The target was a GYD domain-containing protein.

Target sequence: MAMRLQLTAGLEVLESWAETASQAERNVVYEALFAVGDGSAFLVYDIFGDPRDPGHFIVMVKAGLAMKVMVRRADSAFEIRYVGTVEDGVDTAAAAQETASPE

Starting minibinder sequence: LSGLSKEQKKAYFNIERKRASYPKQFKKVLKELKKKAKKPIKKAKKWPKKQIEAFIDDLEFVLENTENIPDMAKEYLKNLIKLLKELAAQ

Predicted structure:
Amino acid sequence: MAMRLQLTAGLEVLESWAETASQAERNVVYEALFAVGDGSAFLVYDIFGDPRDPGHFIVMVKAGLAMKVMVRRADSAFEIRYVGTVEDGVDTAAAAQETASPE
Amino acid sequence: LSGLSKEQKKAYFNIERKRASYPKQFKKVLKELKKKAKKPIKKAKKWPKKQIEAFIDDLEFVLENTENIPDMAKEYLKNLIKLLKELAAQ
């Protein structure tokens, strides 16, 4: 069984983001998405877990630009959940720490 | 690959060329793999144990189910999983 990027579920997310992205940003995000699909992204990018969303990885594509992908266990695929700036909601690890452990 | 835009096809071929360069750096990546794991470990130190365990499960799933994962990515994931398990055992 092999992991692969599932573009059909994430295409709308990617296209919506791409409408306002520069060509340079689109190029690096597309490269990162394909690297996720073959597993090489763990070598090329900093990748973090998301404690608020099990099964999701946060991929740091470059300074100020990140994407979040979900591991779909049923069909062993990655699904694109978000592309954008960390400030727009991708860096949920800090928020999760503040809300997940209020005690 | 069918249905991809021209830009998406270009990006696909660009990453394929970058994949070819990974073996050329193999001998120098071991120290970098250990250093690269420091960031996710630092973030996970503040997580509840249950969430660390969930992250381990996700990483093990990726490791076990990515067919053509490059050897160095496999070693990175094995090392990261080991460190996370040690962290969760505290």
């Amino acid at each position: 069984m092999a992991m692969r990027l599932q573009l059909t579920a994430g295409l709308e997310v990617l296209e919506s983001w791409a409408e306002t992205a520069s060509q340079a940003e689109r190029n690096v995000v597309y490269e990162a998405l394909f690297a996720v699909g073959d597993g090489s992204a763990f070598l090329v990018y900093d990748i973090f877990g998301d404690p608020r969303d099990p099964g999701h990885f946060i991929v740091m594509v470059k300074a100020g630009l990140a994407m979040k992908v979900m591991v779909r266990r049923a069909d062993s695929a990655f699904e694109i959940r978000y592309v954008g700036t960390v400030e727009d909601g991708v860096d949920t690890a800090a928020a999760a720490q503040e809300t997940a452990s209020p005690e | 690959l069918s249905g991809l835009s021209k830009e998406q096809k270009k990006a696909y071929f660009n990453i394929e060329r970058k994949r070819a360069s990974y073996p050329k750096q193999f001998k120098k990546v071991l120290k970098e793999l250990k250093k690269k794991a420091k960031k996710p470990i630092k973030k996970a130190k503040k997580w509840p144990k249950k969430q660390i365990e969930a992250f381990i499960d996700d990483l093990e799933f990726v490791l076990e189910n990515t067919e053509n994962i490059p050897d160095m990515a496999k070693e990175y994931l094995k090392n990261l999983i080991k460190l996370l398990k040690e962290l969760a055992a505290q």

All structures and effects on binding described here came from computational prediction, not laboratory measurement.

Predicted binding with the binder mutation Asp58→Tyr worsened sharply. From the second helix, the aspartate had formed a salt bridge with target Arg73, hydrogen-bonded to the backbone of target Gly55 and rested against target Phe57. The variant could not be placed reliably on the target, probably because a bulky, neutral ring cannot replace a compact carboxylate in those polar interactions. The starting design remained the reference, the best design so far.

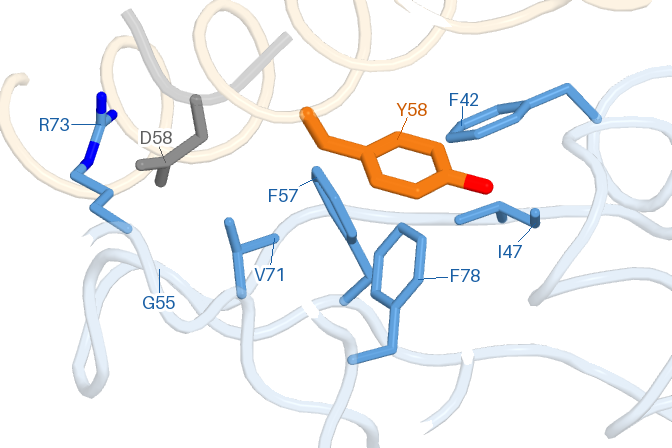
Asp58→Tyr laid onto the reference pose, with the old side chain gray, the new one orange and target residues, including Gly55, Phe57 and Arg73, blue. The close-ups each come from a single predicted structure, whose polar contacts are dashed; a bond that most other predictions lack is treated as absent in the text.

The Phe55→Thr variant's computed affinity was far lower than that of the reference. A turn earlier in the same helix, the phenylalanine had lain against target Phe48, Gly49 and Phe57. With threonine, no dependable binding arrangement emerged. Its short, partly polar side chain was presumably unable to cover this aromatic patch.

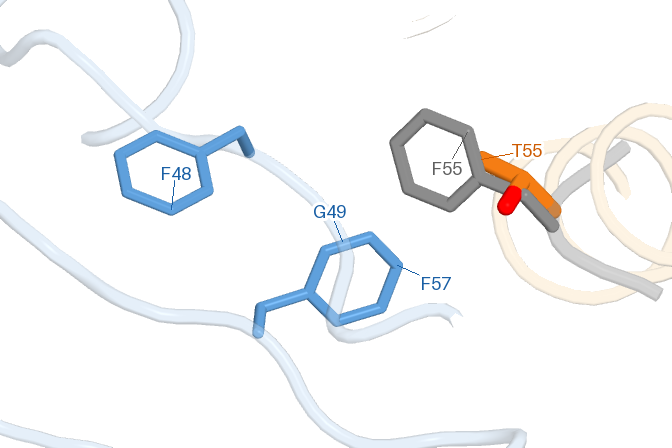
Phe55→Thr with target Phe48, Gly49 and Phe57.

The Lys39→Ala trial gave a binder predicted to be on par with the reference. In the first helix, alanine gave up the lysine's salt bridge to target Asp46 but kept contact with target Phe48. The ion pair apparently added little, as is common where water competes for the charges. Lys39 was retained.

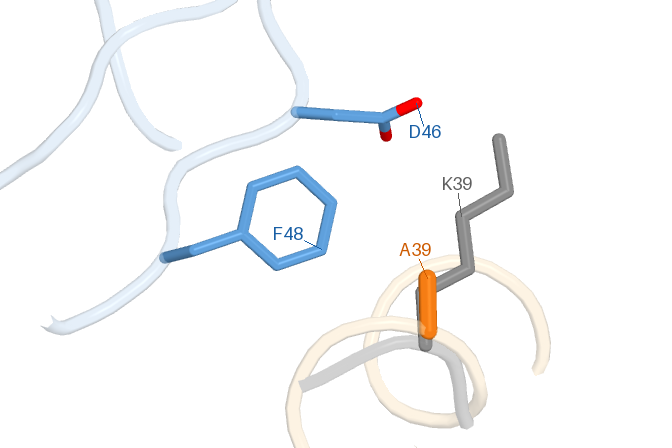
Lys39→Ala with target Asp46 and Phe48.

Put simply, Phe55→Glu made the binder stick far less tightly in the prediction. Without the ring that had met target Phe48, Gly49 and Phe57, the binder's placement was again uncertain. Burying a carboxylate there would be costly, but since neutral threonine had also fared badly, loss of the large hydrophobic surface was the likelier common cause.

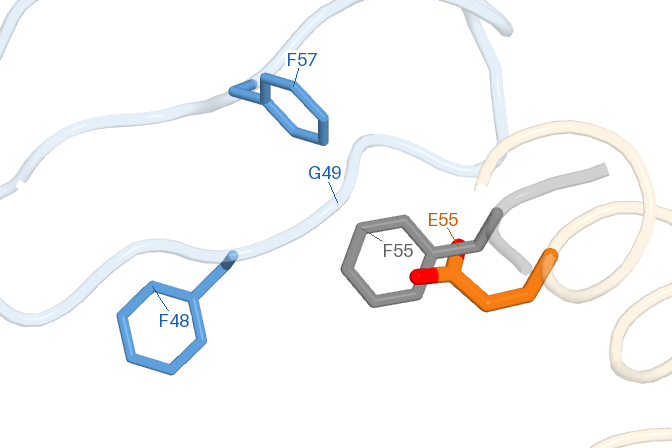
Phe55→Glu laid onto the reference pose, with target Phe48, Gly49 and Phe57.

What Phe61→Glu did to modelled binding was weaken it greatly. This second-helix phenylalanine had nestled among target Met3, Val71, Arg73 and Ser76, and the variant yielded no trustworthy complex. Glutamate could in principle pair with the arginine, but the result suggested that the site preferred a broad, nonpolar side chain.

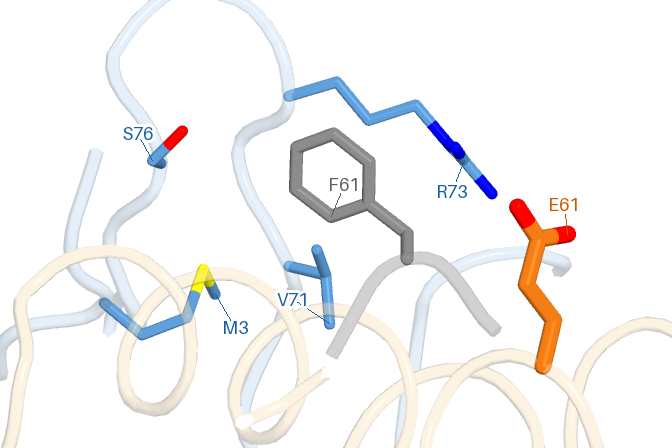
Phe61→Glu laid onto the reference pose, with target Met3, Val71, Arg73 and Ser76.

Relative to the reference, Arg19→Asn did essentially nothing to predicted binding. The first-helix arginine had formed a salt bridge with target Asp38, whereas the shorter asparagine found no lasting partner. The binder also shifted: its Glu7 lost a salt bridge to target Arg26, and target Tyr30 exchanged contact with binder Glu7 and Ala11 for contact with binder Leu4. This end of the helix seemed able to rearrange at little cost. The mutation was not kept.

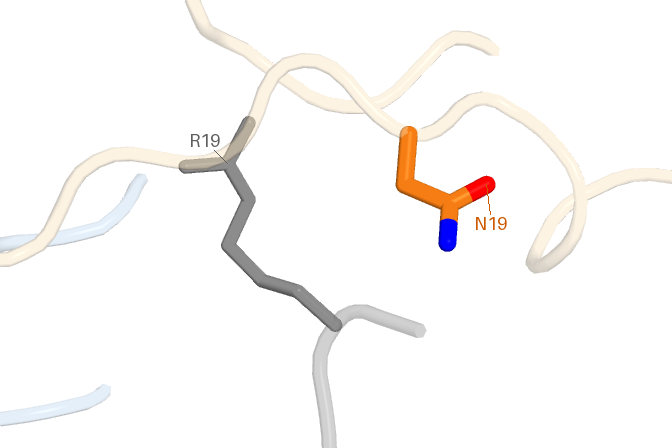
Arg19→Asn, with the old binder laid onto the new pose and no target residue near enough to draw.

Computed binding with Ile69→Met improved. In the loop between the binder's second and third helices, isoleucine had sat against target Gly39, while methionine only grazed target Asp38 and Gly39. An unbranched, flexible side chain may have suited the loop better, but the contacts did not explain the gain. The Met69 variant became the reference.

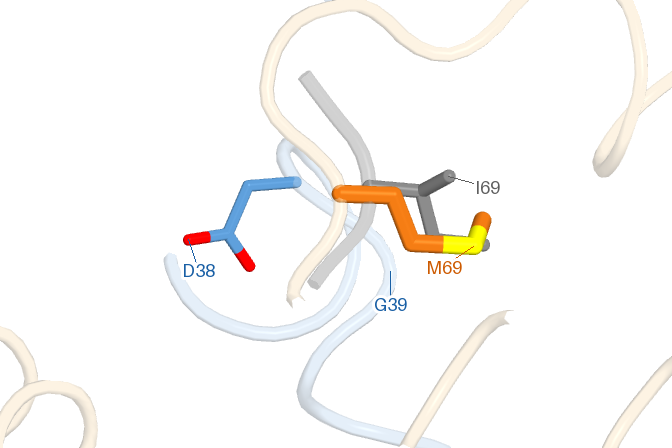
Ile69→Met with target Asp38 and Gly39.

The Val29→Ile variant's predicted affinity seemed about the same as that of the new reference. Neither residue at this first-helix position made persistent contact with the target, which fitted the small effect of one extra carbon. Elsewhere, binder Glu7 stopped leaning against target Arg26, at no evident cost. Valine stayed.

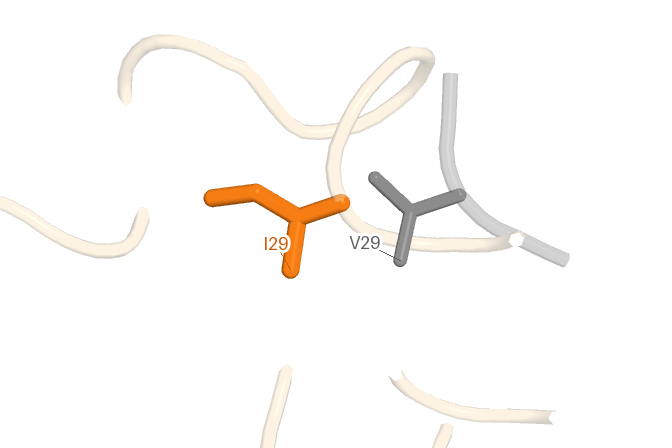
Val29→Ile, with no target residue near enough to draw.

For Leu77→Val, the computed outcome was a binder roughly level with the reference. Both side chains reached target Phe42 from the binder's third helix. The smaller valine apparently still offered the ring enough nonpolar surface, but it brought no advantage and was not adopted.

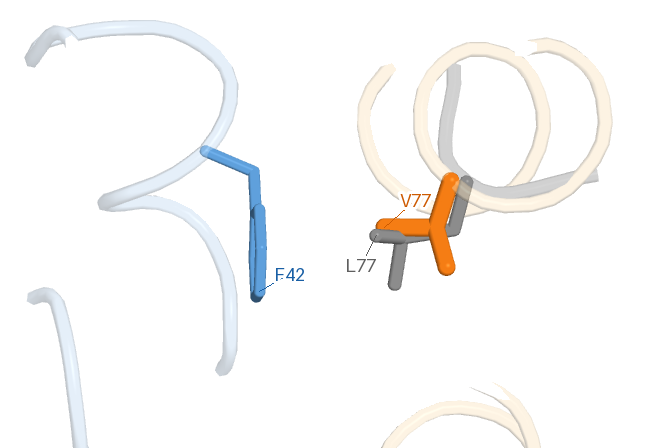
Leu77→Val with target Phe42.

In short, Asp57→Trp was predicted to leave the binder sticking much as before. This second-helix residue hydrogen-bonded to target Arg73 through its own backbone, so the bond survived the change of side chain. Tryptophan also lay against the arginine, yet the added contact gave no net benefit, and the reference kept Asp57.

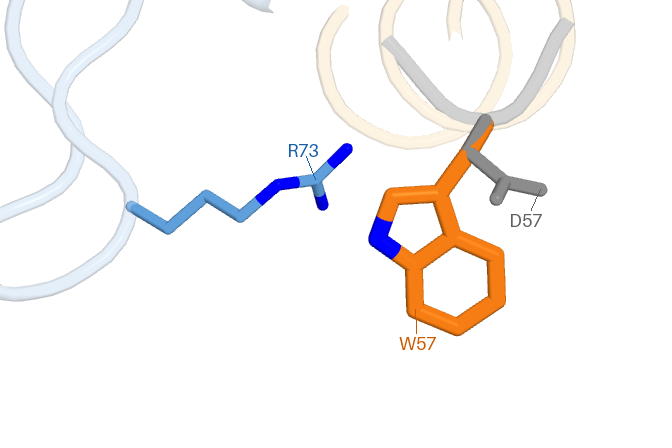
Asp57→Trp with target Arg73.

The effect of Glu67→Leu was to leave modelled binding about as it was. In the loop after the binder's second helix, both glutamate and leucine touched target Ala2. That contact seemed indifferent to whether the side chain was charged or hydrophobic, and the reference was unchanged.

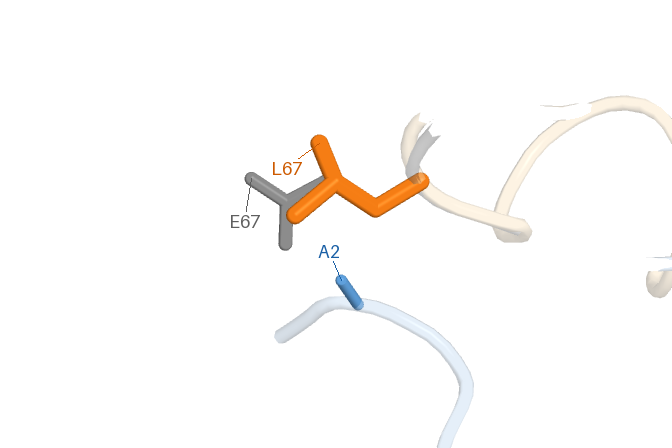
Glu67→Leu with target Ala2.

What Leu77→Ile did to expected binding, relative to the reference, was next to nothing. Isoleucine preserved the contact with target Phe42, and binder Asp58 settled against target Gly55. Together with the valine trial, this suggested that position 77 accepted aliphatic side chains of differing shape. Leucine remained.

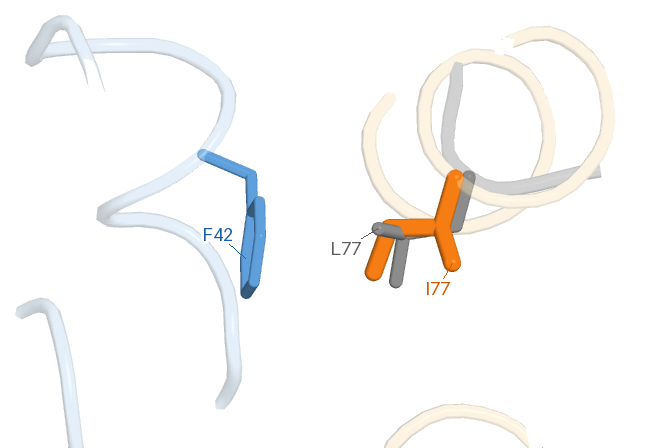
Leu77→Ile with target Phe42.

Predicted binding with Lys36→Tyr worsened. Reaching from the first helix, the lysine had hydrogen-bonded to the backbone of target Phe42 and Tyr45, lain along target Leu43 and formed a salt bridge with target Asp46. Tyrosine held no consistent contact with the target, probably because its rigid, neutral ring could not mimic a flexible chain with a charged tip. Binder Tyr22 also lost touch with target Leu43, and a new hydrogen bond from binder Gln51 to the backbone of target Pro51 did not make up the difference. Lys36 was kept.

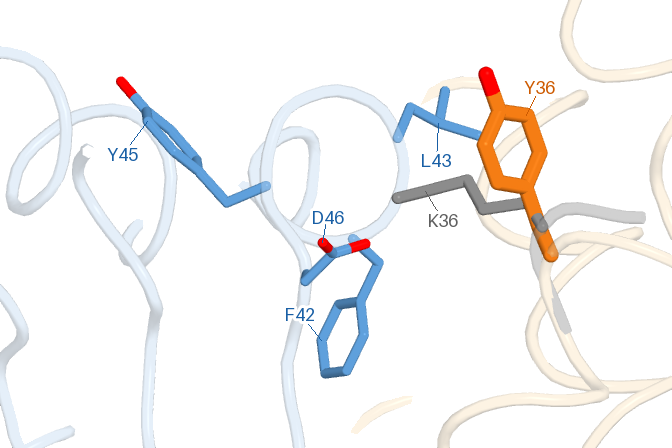
Lys36→Tyr with target Phe42, Leu43, Tyr45 and Asp46.

The Ile15→His variant's computed affinity, compared with that of the reference, was higher. At this first-helix position, isoleucine had touched target Ala35. Histidine kept that contact, extended it to target Phe34 and hydrogen-bonded to target Asp38. A flat ring bearing polar nitrogens plausibly suited this boundary between hydrophobic and acidic surface. His15 joined Met69 in the reference.

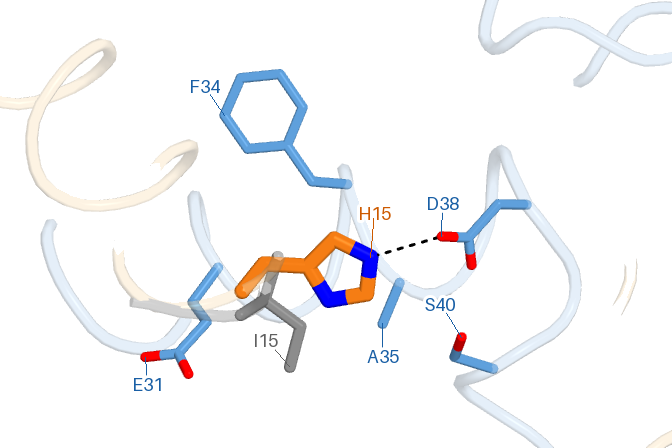
Ile15→His with target Glu31, Phe34, Ala35, Asp38 and Ser40.

The Asn68→Asp trial produced a binder expected to be on par with the reference. Both versions of this loop residue merely brushed target Asp38. A new negative charge near an aspartate might have been repelled, but the contact was perhaps too marginal to matter. The mutation was not carried forward.

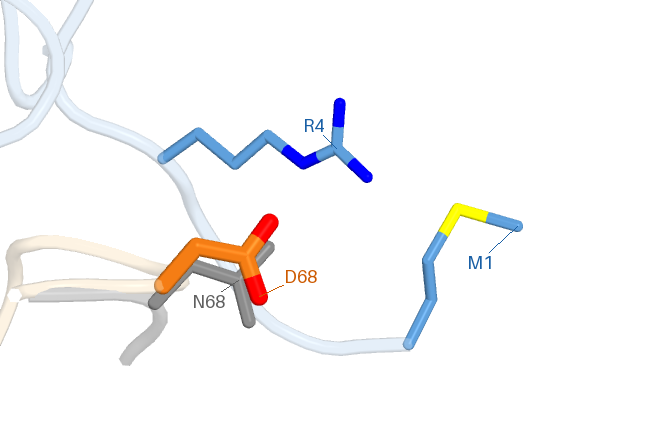
Asn68→Asp with target Met1 and Arg4.

Put plainly, Lys39→Gly left the modelled binder holding on about as tightly as before. Glycine removed the salt bridge to target Asp46 and kept only a faint contact with target Phe48, while binder Pro70 came against target Leu43. As with alanine, the lysine side chain looked dispensable, and even glycine's tendency to loosen a helix brought no clear penalty. The reference still carried Lys39.

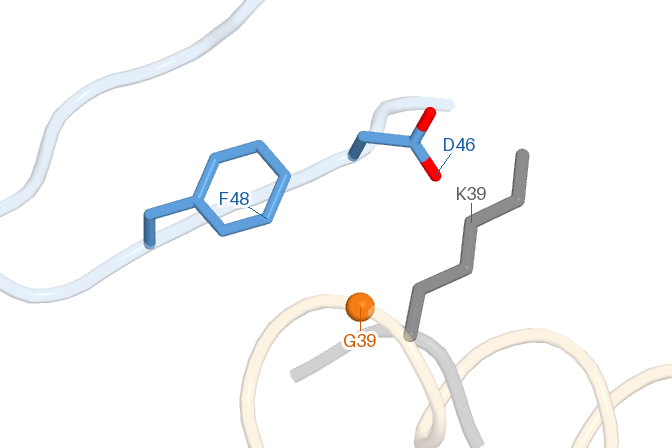
Lys39→Gly with target Asp46 and Phe48.

What Pro40→Asn did to predicted binding was strengthen it. In the first helix, asparagine kept the proline's contact with target Phe48 and added a hydrogen bond to the backbone of target Ile47. Elsewhere, binder Arg19 gained a hydrogen bond to the backbone of target Asp38, binder Pro70 met target Leu43, and binder Leu59 parted from target Phe42. Binder Lys36 left target Leu43 and traded its hydrogen bond to the backbone of target Tyr45 for packing against that residue. The gain may have come from the new hydrogen bonds, from relieving the helix of a proline, or from both. Asn40 was carried forward.

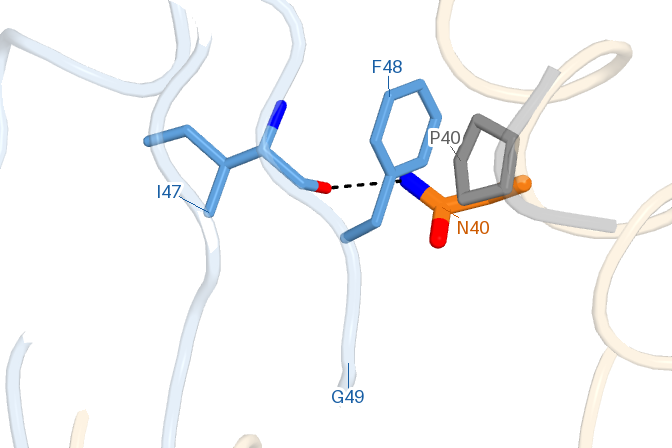
Pro40→Asn with target Ile47, Phe48 and Gly49.

The best design overall carried Ile15→His/Pro40→Asn/Ile69→Met. It was predicted to bind far better than the starting design, and its interface was modelled with confidence.

Final sequence: LSGLSKEQKKAYFNHERKRASYPKQFKKVLKELKKKAKKNIKKAKKWPKKQIEAFIDDLEFVLENTENMPDMAKEYLKNLIKLLKELAAQ

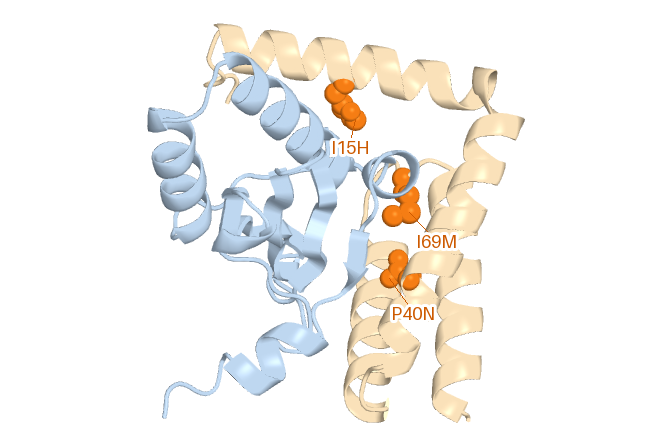
The whole final complex, with the target pale blue, the binder pale orange and the side chains that differ from the start as orange spheres.

For this target, the predictions favored a binder anchored by its second helix. They called for large aromatic side chains at binder position 55, facing target Phe48, Gly49 and Phe57, and at position 61, facing target Val71, Arg73 and Ser76. Between them they favored a small acidic residue at 58, paired with target Arg73 and the backbone of target Gly55. Along the first helix, they preferred side chains that could both pack and hydrogen-bond: histidine at 15 beside target Phe34 and Asp38, and asparagine at 40 beside target Ile47 and Phe48. Lysine was preferred to tyrosine at 36, although its polar contacts did not persist in the final model, and methionine was preferred to isoleucine at 69 for reasons that remained unclear.

Binder position 77 met target Phe42 about equally well with leucine, valine or isoleucine, and the substitutions tried at 19, 29, 39, 57, 67 and 68 made little computed difference, even where they removed a salt bridge. The changes the predictions argued against were a small polar or acidic residue at 55, an acidic residue at 61, and a bulky aromatic ring in place of the charged side chain at 36 or 58.